The binder, an antibody Fv, covers a patch of the ribosomal silencing factor RsfS from Synergistaceae where largely hydrophobic strands meet a helical stretch rich in aromatic side chains, with a charged loop alongside.

Target sequence: MSSVEPMGSQIRVPDGEASESLFKRYRALGIRLMDKHAKDVTFIDVRNTLGVADLFVIVTALNDVHMDALEAEAEEYLESHFDSIRREGEDSRRWRLLDAGDVVVHIFSRDARDFYRIEKIWGDSEVMTFEDPDA

Starting design: VH: QITLKESGPTLVKPTQTLTLTCTFSGFSRGRRGAMVSWIRQPPGKALEWLASILNIYLKNNNPSLKSRLTVTKDTSKNQVVLTMTNMDPVDTATYYCARFDETPNGPLGFAVWGQGTLVTVSS VL: DIQMTQSPSSLSTSVGDRVTITCRASQGISNSLAWYQQKPGKAPKLLIYAASSLQSGVASRFSGSGSGTDFTFTISSLQPEDVATYFCQQYRTSPLTFGQGTKLEIK

This is the structural model for those sequences.
Amino acid sequence: MSSVEPMGSQIRVPDGEASESLFKRYRALGIRLMDKHAKDVTFIDVRNTLGVADLFVIVTALNDVHMDALEAEAEEYLESHFDSIRREGEDSRRWRLLDAGDVVVHIFSRDARDFYRIEKIWGDSEVMTFEDPDA
Amino acid sequence: QITLKESGPTLVKPTQTLTLTCTFSGFSRGRRGAMVSWIRQPPGKALEWLASILNIYLKNNNPSLKSRLTVTKDTSKNQVVLTMTNMDPVDTATYYCARFDETPNGPLGFAVWGQGTLVTVSS
Amino acid sequence: DIQMTQSPSSLSTSVGDRVTITCRASQGISNSLAWYQQKPGKAPKLLIYAASSLQSGVASRFSGSGSGTDFTFTISSLQPEDVATYFCQQYRTSPLTFGQGTKLEIK
């Protein structure tokens, strides 16, 4: 059994390096949502939670029209990359789910995001937050 | 209009596991998501929130009981299930499921409740 | 955890009187507060949400006010059918918490 130690990667920073690669793979989705002015765009590496999903994408909409726009943008991305999408909360003005298996997008109103306290559920997971250029 | 009904055993022995099912039915326009919660009330005492579930990814248990509680949702059956382990006589209470509704202007609170089921824990 | 403290714990008054029940949260909850009525053997009934908004189908004699930590529930003119226990409940943060209740009786 022969193994070549790649420089740096043999040290294996398990979650940091693996999570960064996962986040880079889906960065275009985050950027598209940012371009639609989504707030608090957040990626969470969830590969060790349900055993079937890799990434949670969590965004905040400012109002119901904005929520529709973010949902449409996420749906377009997910439909071009995955065979099927499961949807929940359609027509809700507080919360929507787009579940493509490997990637699950959660769209919240501010009040709903605060109420469900999504960060507490995944508090031990690796997280990346996109910087809001308008802040 | 949405309705909720609790079902499950009314008598449980100490140390046993309680499983309660909340079945919801009635018209719901669109596929609007709503949080379903389990809330109990010991005889003559205050209401205590136990657990809530919005979807398979968003569920939350009362921290004082969290190791004892499991909540799941089966949308194909319109059911939410509560499992509570290691039952004790102090857990004797009426158990309600309730739906936390929302409008475009914000949450409505628990606008829809089941009739409740009394669960007695005794030998 | 946010504790909800109601006052008074019980109240006895006459038909036609104004009833006032207060609720205090241990931390600010903005307007994320509901009031419920519960009659013996029945599930709670939502009366007021968002501190001051009347639920559909609820009589206009019921009202709520307040924001932050101090909240008031009022029955403008008590009716015989209003005999019940009344609870406040915060829904700002988990765990969701209820007041201990105010038992309302008629003299």
């Amino acid at each position: 059994m022969s193994s070549v130690e790649p420089m740096g990667s043999q040290i294996r920073v398990p979650d940091g390096e693996a999570s960064e690669s996962l986040f880079k793979r889906y960065r275009a989705l985050g950027i598209r949502l940012m371009d639609k002015h989504a707030k608090d765009v957040t990626f969470i590496d969830v590969r060790n939670t349900l055993g079937v999903a890799d990434l949670f994408v969590i965004v905040t909409a400012l109002n119901d029209v904005h929520m529709d726009a973010l949902e449409a943008e996420a749906e377009e991305y997910l439909e071009s990359h995955f065979d099927s999408i499961r949807r929940e909360g359609e027509d809700s003005r507080r919360w929507r789910l787009l579940d493509a298996g490997d990637v699950v997008v959660h769209i919240f109103s501010r009040d709903a995001r605060d109420f469900y306290r999504i960060e507490k559920i995944w508090g031990d997971s690796e997280v990346m937050t996109f910087e809001d250029p308008d802040a | 209009q949405i309705t909720l009904k609790e079902s499950g055993p009314t008598l449980v022995k100490p140390t046993q596991t309680l499983t309660l099912t909340c079945t919801f039915s009635g018209f719901s326009r669109g596929r609007r998501g709503a949080m379903v919660s389990w809330i109990r009330q010991p005889p003559g005492k205050a209401l205590e929130w136990l657990a809530s579930i919005l979807n398979i990814y968003l569920k939350n248990n009362n921290p004082s009981l969290k190791s004892r509680l499991t909540v799941t949702k089966d949308t194909s059956k319109n059911q939410v299930v509560l499992t509570m382990t290691n039952m004790d006589p102090v857990d004797t209470a009426t158990y309600y499921c309730a739906r936390f509704d929302e409008t475009p202007n914000g949450p409505l609170g628990f606008a829809v409740w089941g009739q409740g089921t009394l669960v007695t824990v005794s030998s | 955890d946010i504790q909800m403290t109601q006052s008074p714990s019980s109240l006895s008054t006459s038909v036609g009187d104004r009833v006032t029940i207060t609720c205090r949260a241990s931390q600010g909850i903005s307007n994320s507060l509901a009031w419920y009525q519960q009659k013996p053997g029945k599930a709670p009934k939502l009366l007021i949400y968002a501190a001051s908004s009347l639920q559909s189908g609820v009589a206009s004699r019921f009202s709520g006010s307040g924001s932050g930590t101090d909240f008031t529930f009022t029955i403008s003119s008590l009716q015989p059918e209003d005999v019940a226990t009344y609870f406040c409940q915060q829904y700002r943060t988990s765990p969701l918490t209820f007041g201990q209740g105010t038992k309302l009786e008629i003299k």

Residues are numbered sequentially along each chain rather than by an antibody scheme. Binder residues are labelled heavy or light, and all others belong to the target. The structures and binding effects described here are computed, and experiments might show something different.

At the start, heavy Leu54, Asn55 and Tyr57 in CDR-H2 lie over the strands, around target Trp95, Leu97 and Asp99. Heavy Met35 and light Leu96 meet the helical Phe115, while heavy Arg31 and heavy Glu102 form salt bridges with loop residues Glu90 and Arg94, respectively. Each variant is made from, and compared with, the best design so far, called the reference.

## Variant 1

With heavy M35Y and N55Q, predicted affinity decreases sharply. In the reference, heavy Met35 rests against Phe115 and Tyr116, and heavy Asn55 against Trp95. Both replacements are larger and may crowd these rings, but the variant cannot be placed reliably on the target, so its contacts are unknown.

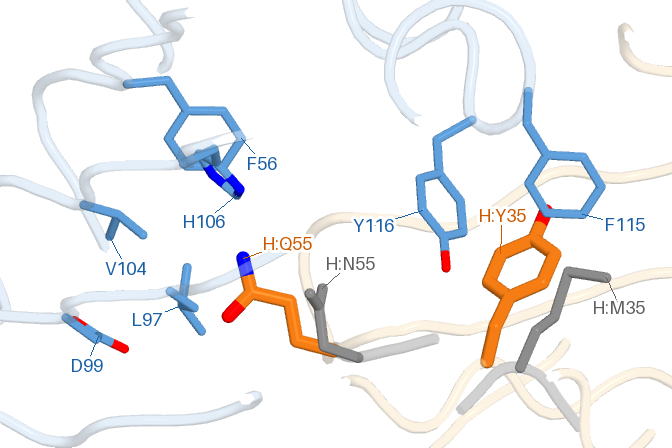
Heavy N55Q and M35Y, with old side chains in gray, new ones in orange, and target residues including Leu97, Phe115 and Tyr116 in blue. Dashes in these pictures mark polar contacts in a single prediction; a bond that most other predictions lack is treated as absent in the text.

## Variant 2

Combining heavy N55D, Y57F and E102Q with light Y91G is predicted to be severely damaging. No dependable binding geometry emerges. Heavy Tyr57 loses the hydroxyl that can bond to Asp99, heavy Glu102 loses the charge that pairs with Arg94, and an acid is introduced beside Trp95. Any of these could contribute.

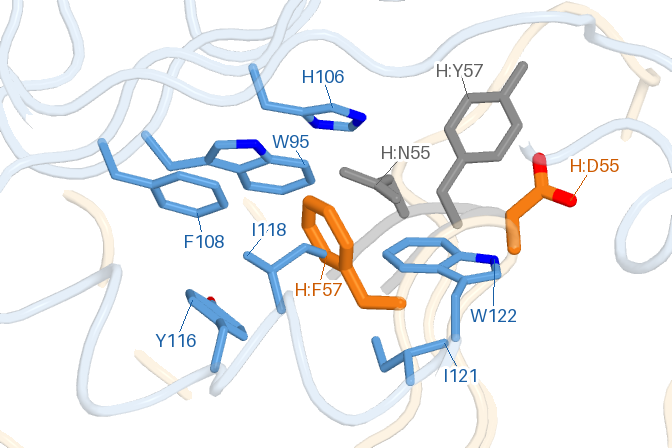
Heavy Y57F and N55D, shown with target Trp95, His106, Phe108 and Tyr116.

## Variant 3

Heavy L54A with light T93N increases predicted affinity greatly, and this variant becomes the reference. Heavy Ala54 keeps the leucine's contacts with Trp95 and Tyr116, while light Asn93, like the threonine, only grazes Arg117. Nearby, the heavy Gly33 backbone gains a hydrogen bond to Trp95, heavy Asn55 reaches Leu97, and heavy Leu58 reaches Trp95. The smaller alanine plausibly lets the loops settle closer, although neither edit is tested alone.

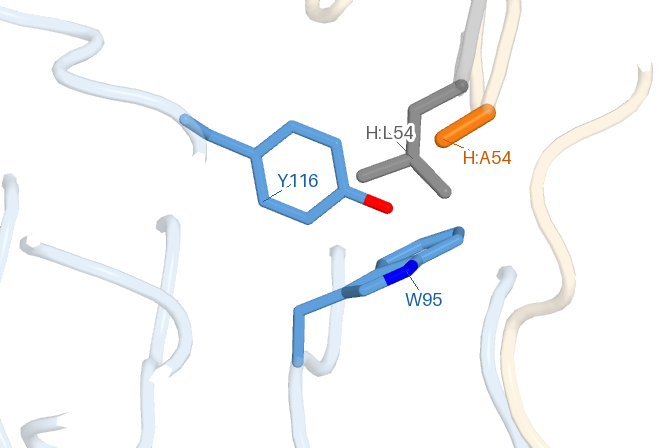
Heavy L54A beside target Trp95 and Tyr116.

## Variant 4

The pair heavy R32S and L58I is predicted to be highly damaging. The resulting complex is too uncertain to interpret. In the reference, heavy Arg32 bonds to Glu90 and Ser92 through its backbone, which serine could also do. Heavy Leu58 nestles among Trp95, Phe108, Tyr116 and Ile118, where isoleucine, branched closer to the backbone, may fit poorly.

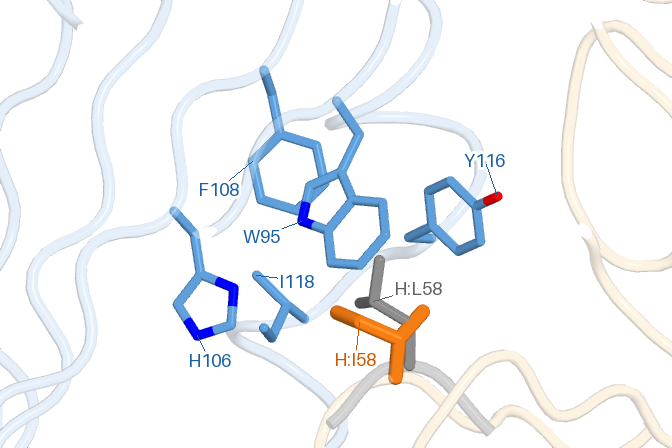
Heavy L58I among target Trp95, Phe108, Tyr116 and Ile118.

## Variant 5

Heavy R31N, R32K, N55R and E102R together bring a large decrease in predicted affinity. The new contacts cannot be assigned with confidence. The charge reversal at heavy position 102 replaces the salt-bridge partner of Arg94 with a like charge, and arginine at heavy position 55 may be too long for the space beside Trp95 and Leu97.

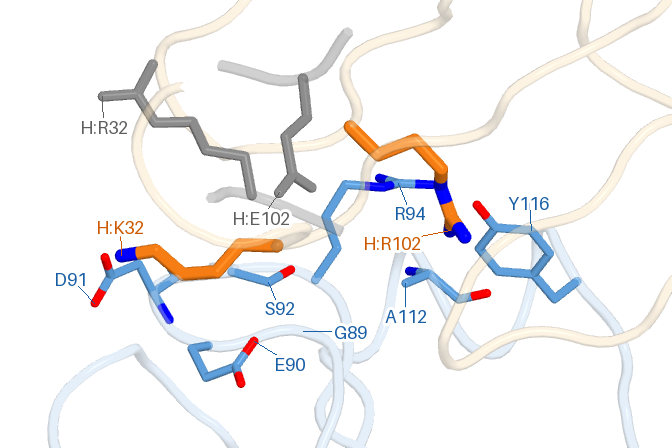
Heavy E102R and R32K, overlaid on the reference pose, with target Glu90, Asp91, Ser92 and Arg94.

## Variant 6

When heavy G30N, A54I and E102I accompany light R92M, predicted affinity decreases steeply. The edits return bulk to heavy position 54, against Trp95 and Tyr116, and remove the carboxylate that engaged Ser92 and Arg94. Both are plausible causes, but there is no trustworthy model of the complex in which to check them.

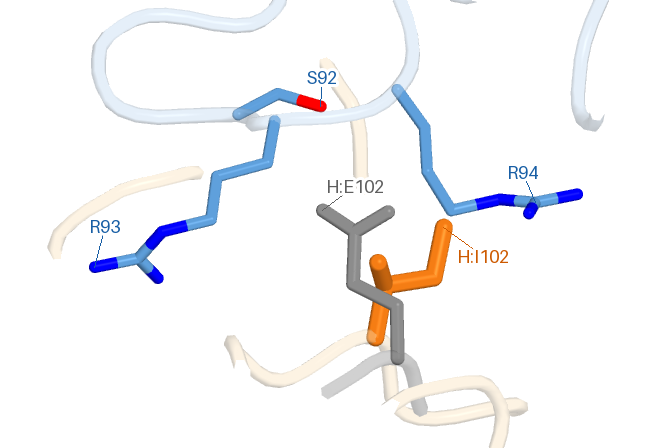
Heavy E102I, superimposed on the reference pose, near target Ser92, Arg93 and Arg94.

## Variant 7

Heavy G30L, Y57S and G106L with light Y91Q are predicted to be very damaging. The binder's placement becomes uncertain. Of the residues replaced, only heavy Tyr57 is extensively engaged, touching Leu50, Phe56, Leu97, Val104 and His106 and bonding to Asp99. Serine cannot fill that space, making it the likeliest cause, though not an isolated one.

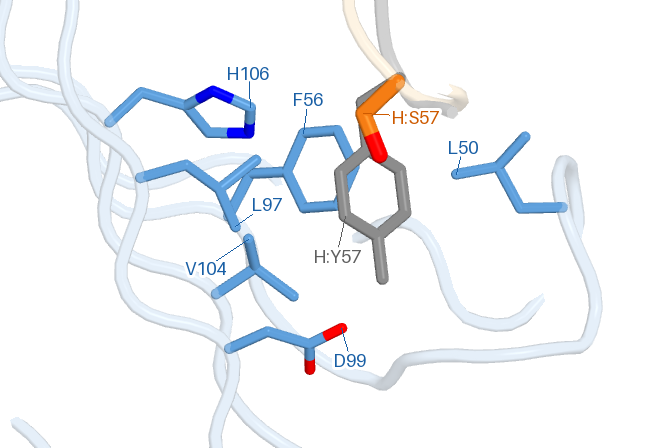
Heavy Y57S with target Leu50, Phe56, Leu97, Asp99, Val104 and His106.

## Variant 8

The single edit light P95I is predicted to be advantageous and is carried forward. The proline, in CDR-L3, has no stable target contact, and the isoleucine merely brushes Arg117. Around it, however, light Asn93 now lies against Arg117, light Ser94 forms a backbone-to-backbone hydrogen bond with Phe115, and heavy Phe100 also meets Phe115. Removing proline's constraint probably lets the loop adopt a more complementary shape.

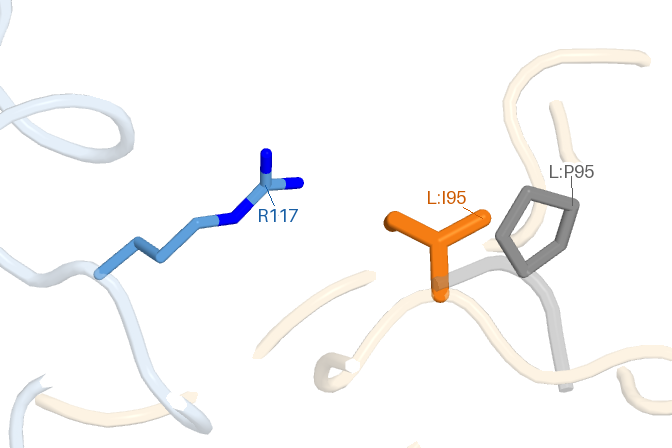
Light P95I near target Arg117.

## Variant 9

On its own, heavy R32S is predicted to be tolerated, with no clear gain, so the reference stands. Arginine and serine both make only glancing contact around Gly89 and Asp91. This points to heavy L58I as the problem in variant 4, although the reference has changed in between.

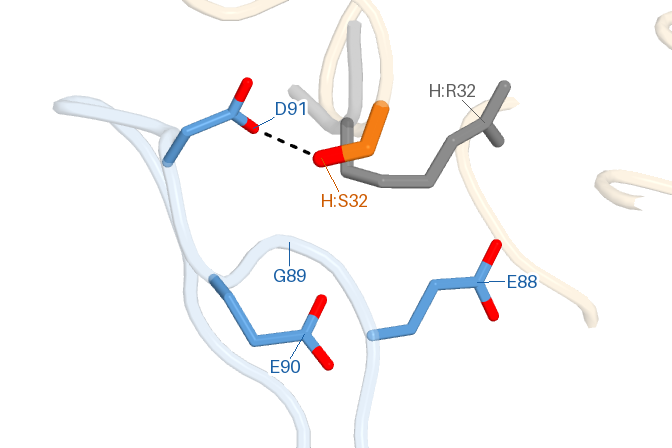
Heavy R32S alongside target Glu88, Gly89, Glu90 and Asp91.

## Variant 10

Under heavy G30E, G33Q, M35T and N55Q, predicted affinity decreases greatly. New hydrogen bonds do form, from heavy Gln33 to Ser92 and Trp95 and from heavy Thr35 to Tyr116. However, the methionine's packing against Phe115 and Tyr116 disappears, as does the backbone bond from heavy Gly30 to Asp91. Heavy residue 55 also loses Leu97, and light Leu96 loses Phe115. Added polar contacts apparently do not make up for a disturbed hydrophobic fit.

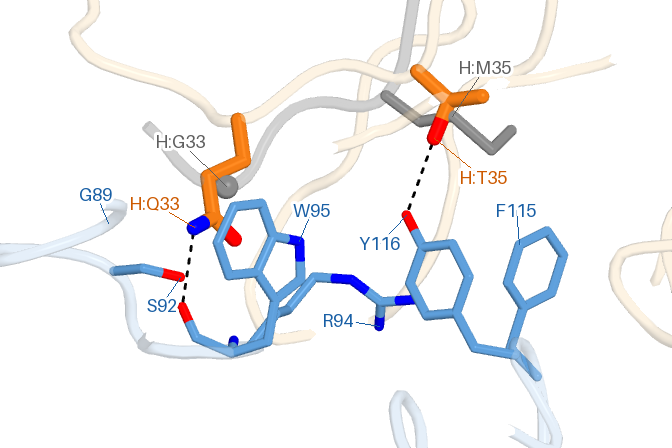
Heavy G33Q and M35T with target Ser92, Trp95, Phe115 and Tyr116.

## Variant 11

Heavy R29L, R32S and L108V with light S94M increase predicted affinity, and all four enter the reference. Light Met94 keeps the serine's backbone bond to Phe115 and its contacts with Phe115 and Tyr116, while offering those rings more nonpolar surface. The edited heavy residues make little or no contact, but CDR-H1 gains backbone-to-backbone bonds from heavy Gly30 to Gly89 and from heavy Arg31 to Asp91. The benefit could arise in either chain.

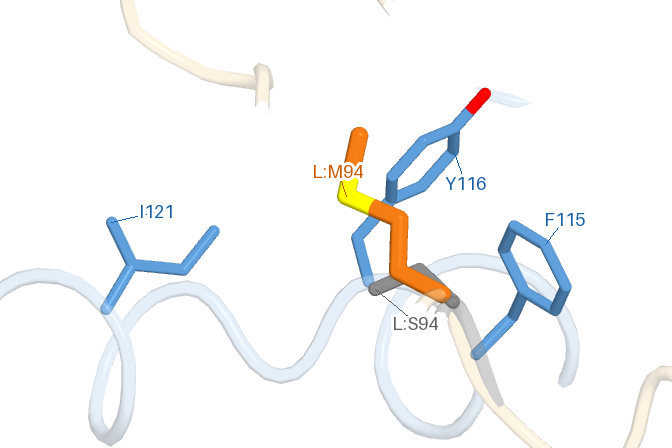
Light S94M beside target Phe115, Tyr116 and Ile121.

## Variant 12

Heavy N55Q alone is predicted to be damaging. Glutamine retains the contacts with Trp95 and Leu97, reaches Glu88 and bonds to the Trp95 backbone. Yet heavy Gly33 and heavy Ala54 lose their interactions with Trp95, and heavy Met35 parts from Tyr116. The extra methylene seems to displace its neighbours, which may also have contributed in variants 1 and 10.

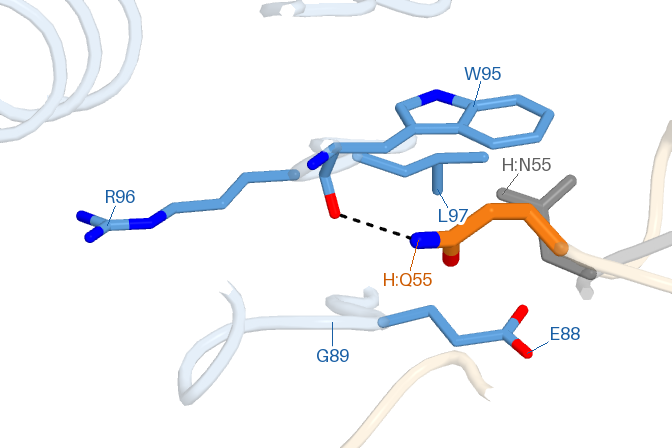
Heavy N55Q with target Glu88, Trp95 and Leu97.

## Variant 13

For heavy R31Y, Y57F, L58D and E102G, the decrease in predicted affinity is large. No credible bound arrangement is obtained. The edits remove the charges that pair with Glu90, Asp91 and Arg94, along with the hydroxyl facing Asp99. They also put a carboxylate in the hydrophobic site of heavy Leu58, where burial should be costly. These effects cannot be separated.

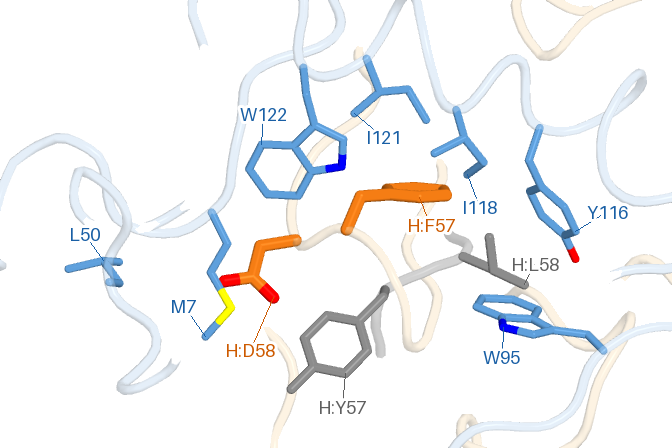
Heavy Y57F and L58D, shown with target Leu50, Trp95, Tyr116, Ile118 and Trp122.

## Variant 14

Heavy I56V leaves predicted affinity essentially unchanged and is not retained. Both side chains only skim Arg86, so the lost carbon appears to matter little, even between closely engaged CDR-H2 residues.

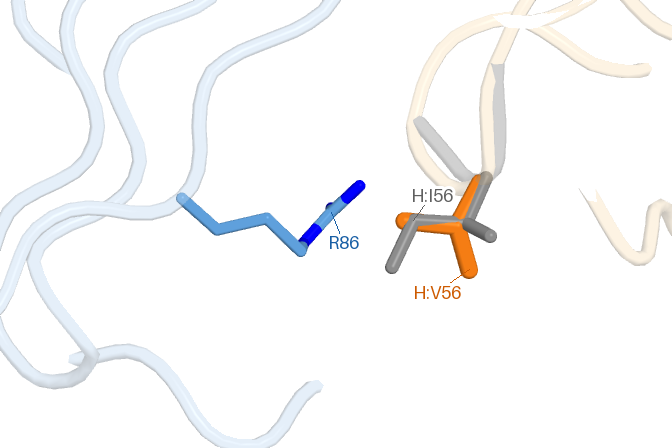
Heavy I56V near target Arg86.

## Variant 15

Light M94W is predicted to be tolerated without improving on the reference, which keeps methionine. Tryptophan preserves the interactions with Phe115 and Tyr116, extends to Ile121 and bonds to the Tyr116 backbone, while heavy Leu58 loses contact with Trp95. The site seems to have room for a large ring, with gains and losses perhaps cancelling.

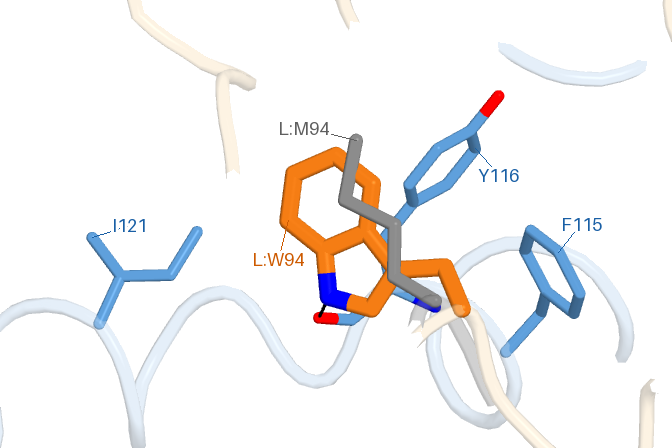
Light M94W beside target Phe115, Tyr116 and Ile121.

## Variant 16

After heavy E102D, predicted affinity is about the same, and glutamate stays. The shorter aspartate in CDR-H3 still lies against Arg94 but no longer forms the salt bridge. That bridge therefore appears dispensable, at least while a negative charge remains nearby.

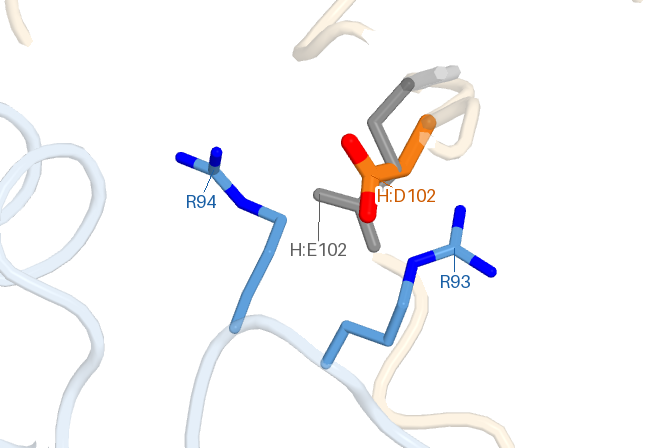
Heavy E102D with target Arg93 and Arg94.

## The resulting design and the target's preferences

Variant 11 is the best design overall, with predicted affinity far above that of the start and a confidently modelled interface. It carries heavy R29L, R32S, L54A and L108V, and light T93N, S94M and P95I.

Final design: VH: QITLKESGPTLVKPTQTLTLTCTFSGFSLGRSGAMVSWIRQPPGKALEWLASIANIYLKNNNPSLKSRLTVTKDTSKNQVVLTMTNMDPVDTATYYCARFDETPNGPVGFAVWGQGTLVTVSS VL: DIQMTQSPSSLSTSVGDRVTITCRASQGISNSLAWYQQKPGKAPKLLIYAASSLQSGVASRFSGSGSGTDFTFTISSLQPEDVATYFCQQYRNMILTFGQGTKLEIK

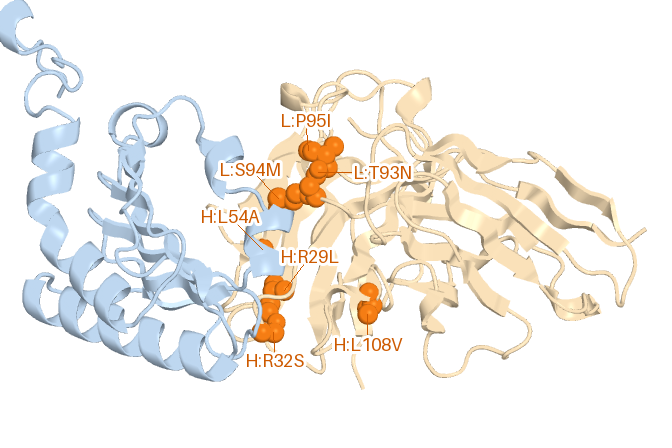
The final complex, with the target in pale blue, the binder in pale orange and side chains that differ from the start as orange spheres.

Over the target's strands, the predictions favor a closely fitted CDR-H2. This means a small residue at heavy position 54 against Trp95 and Tyr116, and asparagine rather than glutamine at heavy position 55. Heavy Tyr57 covers the hydrophobic surface while bonding to Asp99, and heavy Leu58 fills the site beside Phe108 and Ile118. Of these preferences, only the asparagine rests on an isolated edit.

Around Phe115 and Tyr116, the favored partners are nonpolar: heavy Met35, heavy Phe100 and light Leu96, with methionine or tryptophan at light position 94. Isoleucine is preferred to proline at light position 95, apparently because it helps the CDR-L3 backbone bond to Phe115. Along the charged loop, the best models combine CDR-H1 backbone hydrogen bonds with complementary charges, placing heavy Arg31 by Glu90 and Asp91 and either acid at heavy position 102 by Arg94.

The peripheral heavy positions 32 and 56 accept smaller side chains. The changes to avoid, as far as these mostly combined edits show, are added bulk near Trp95, small polar or charged residues in the hydrophobic sites, and positive charge facing Arg94. Across the series, the predictions favor preserving the close fit around the target's aromatic residues over adding hydrogen bonds that disturb it.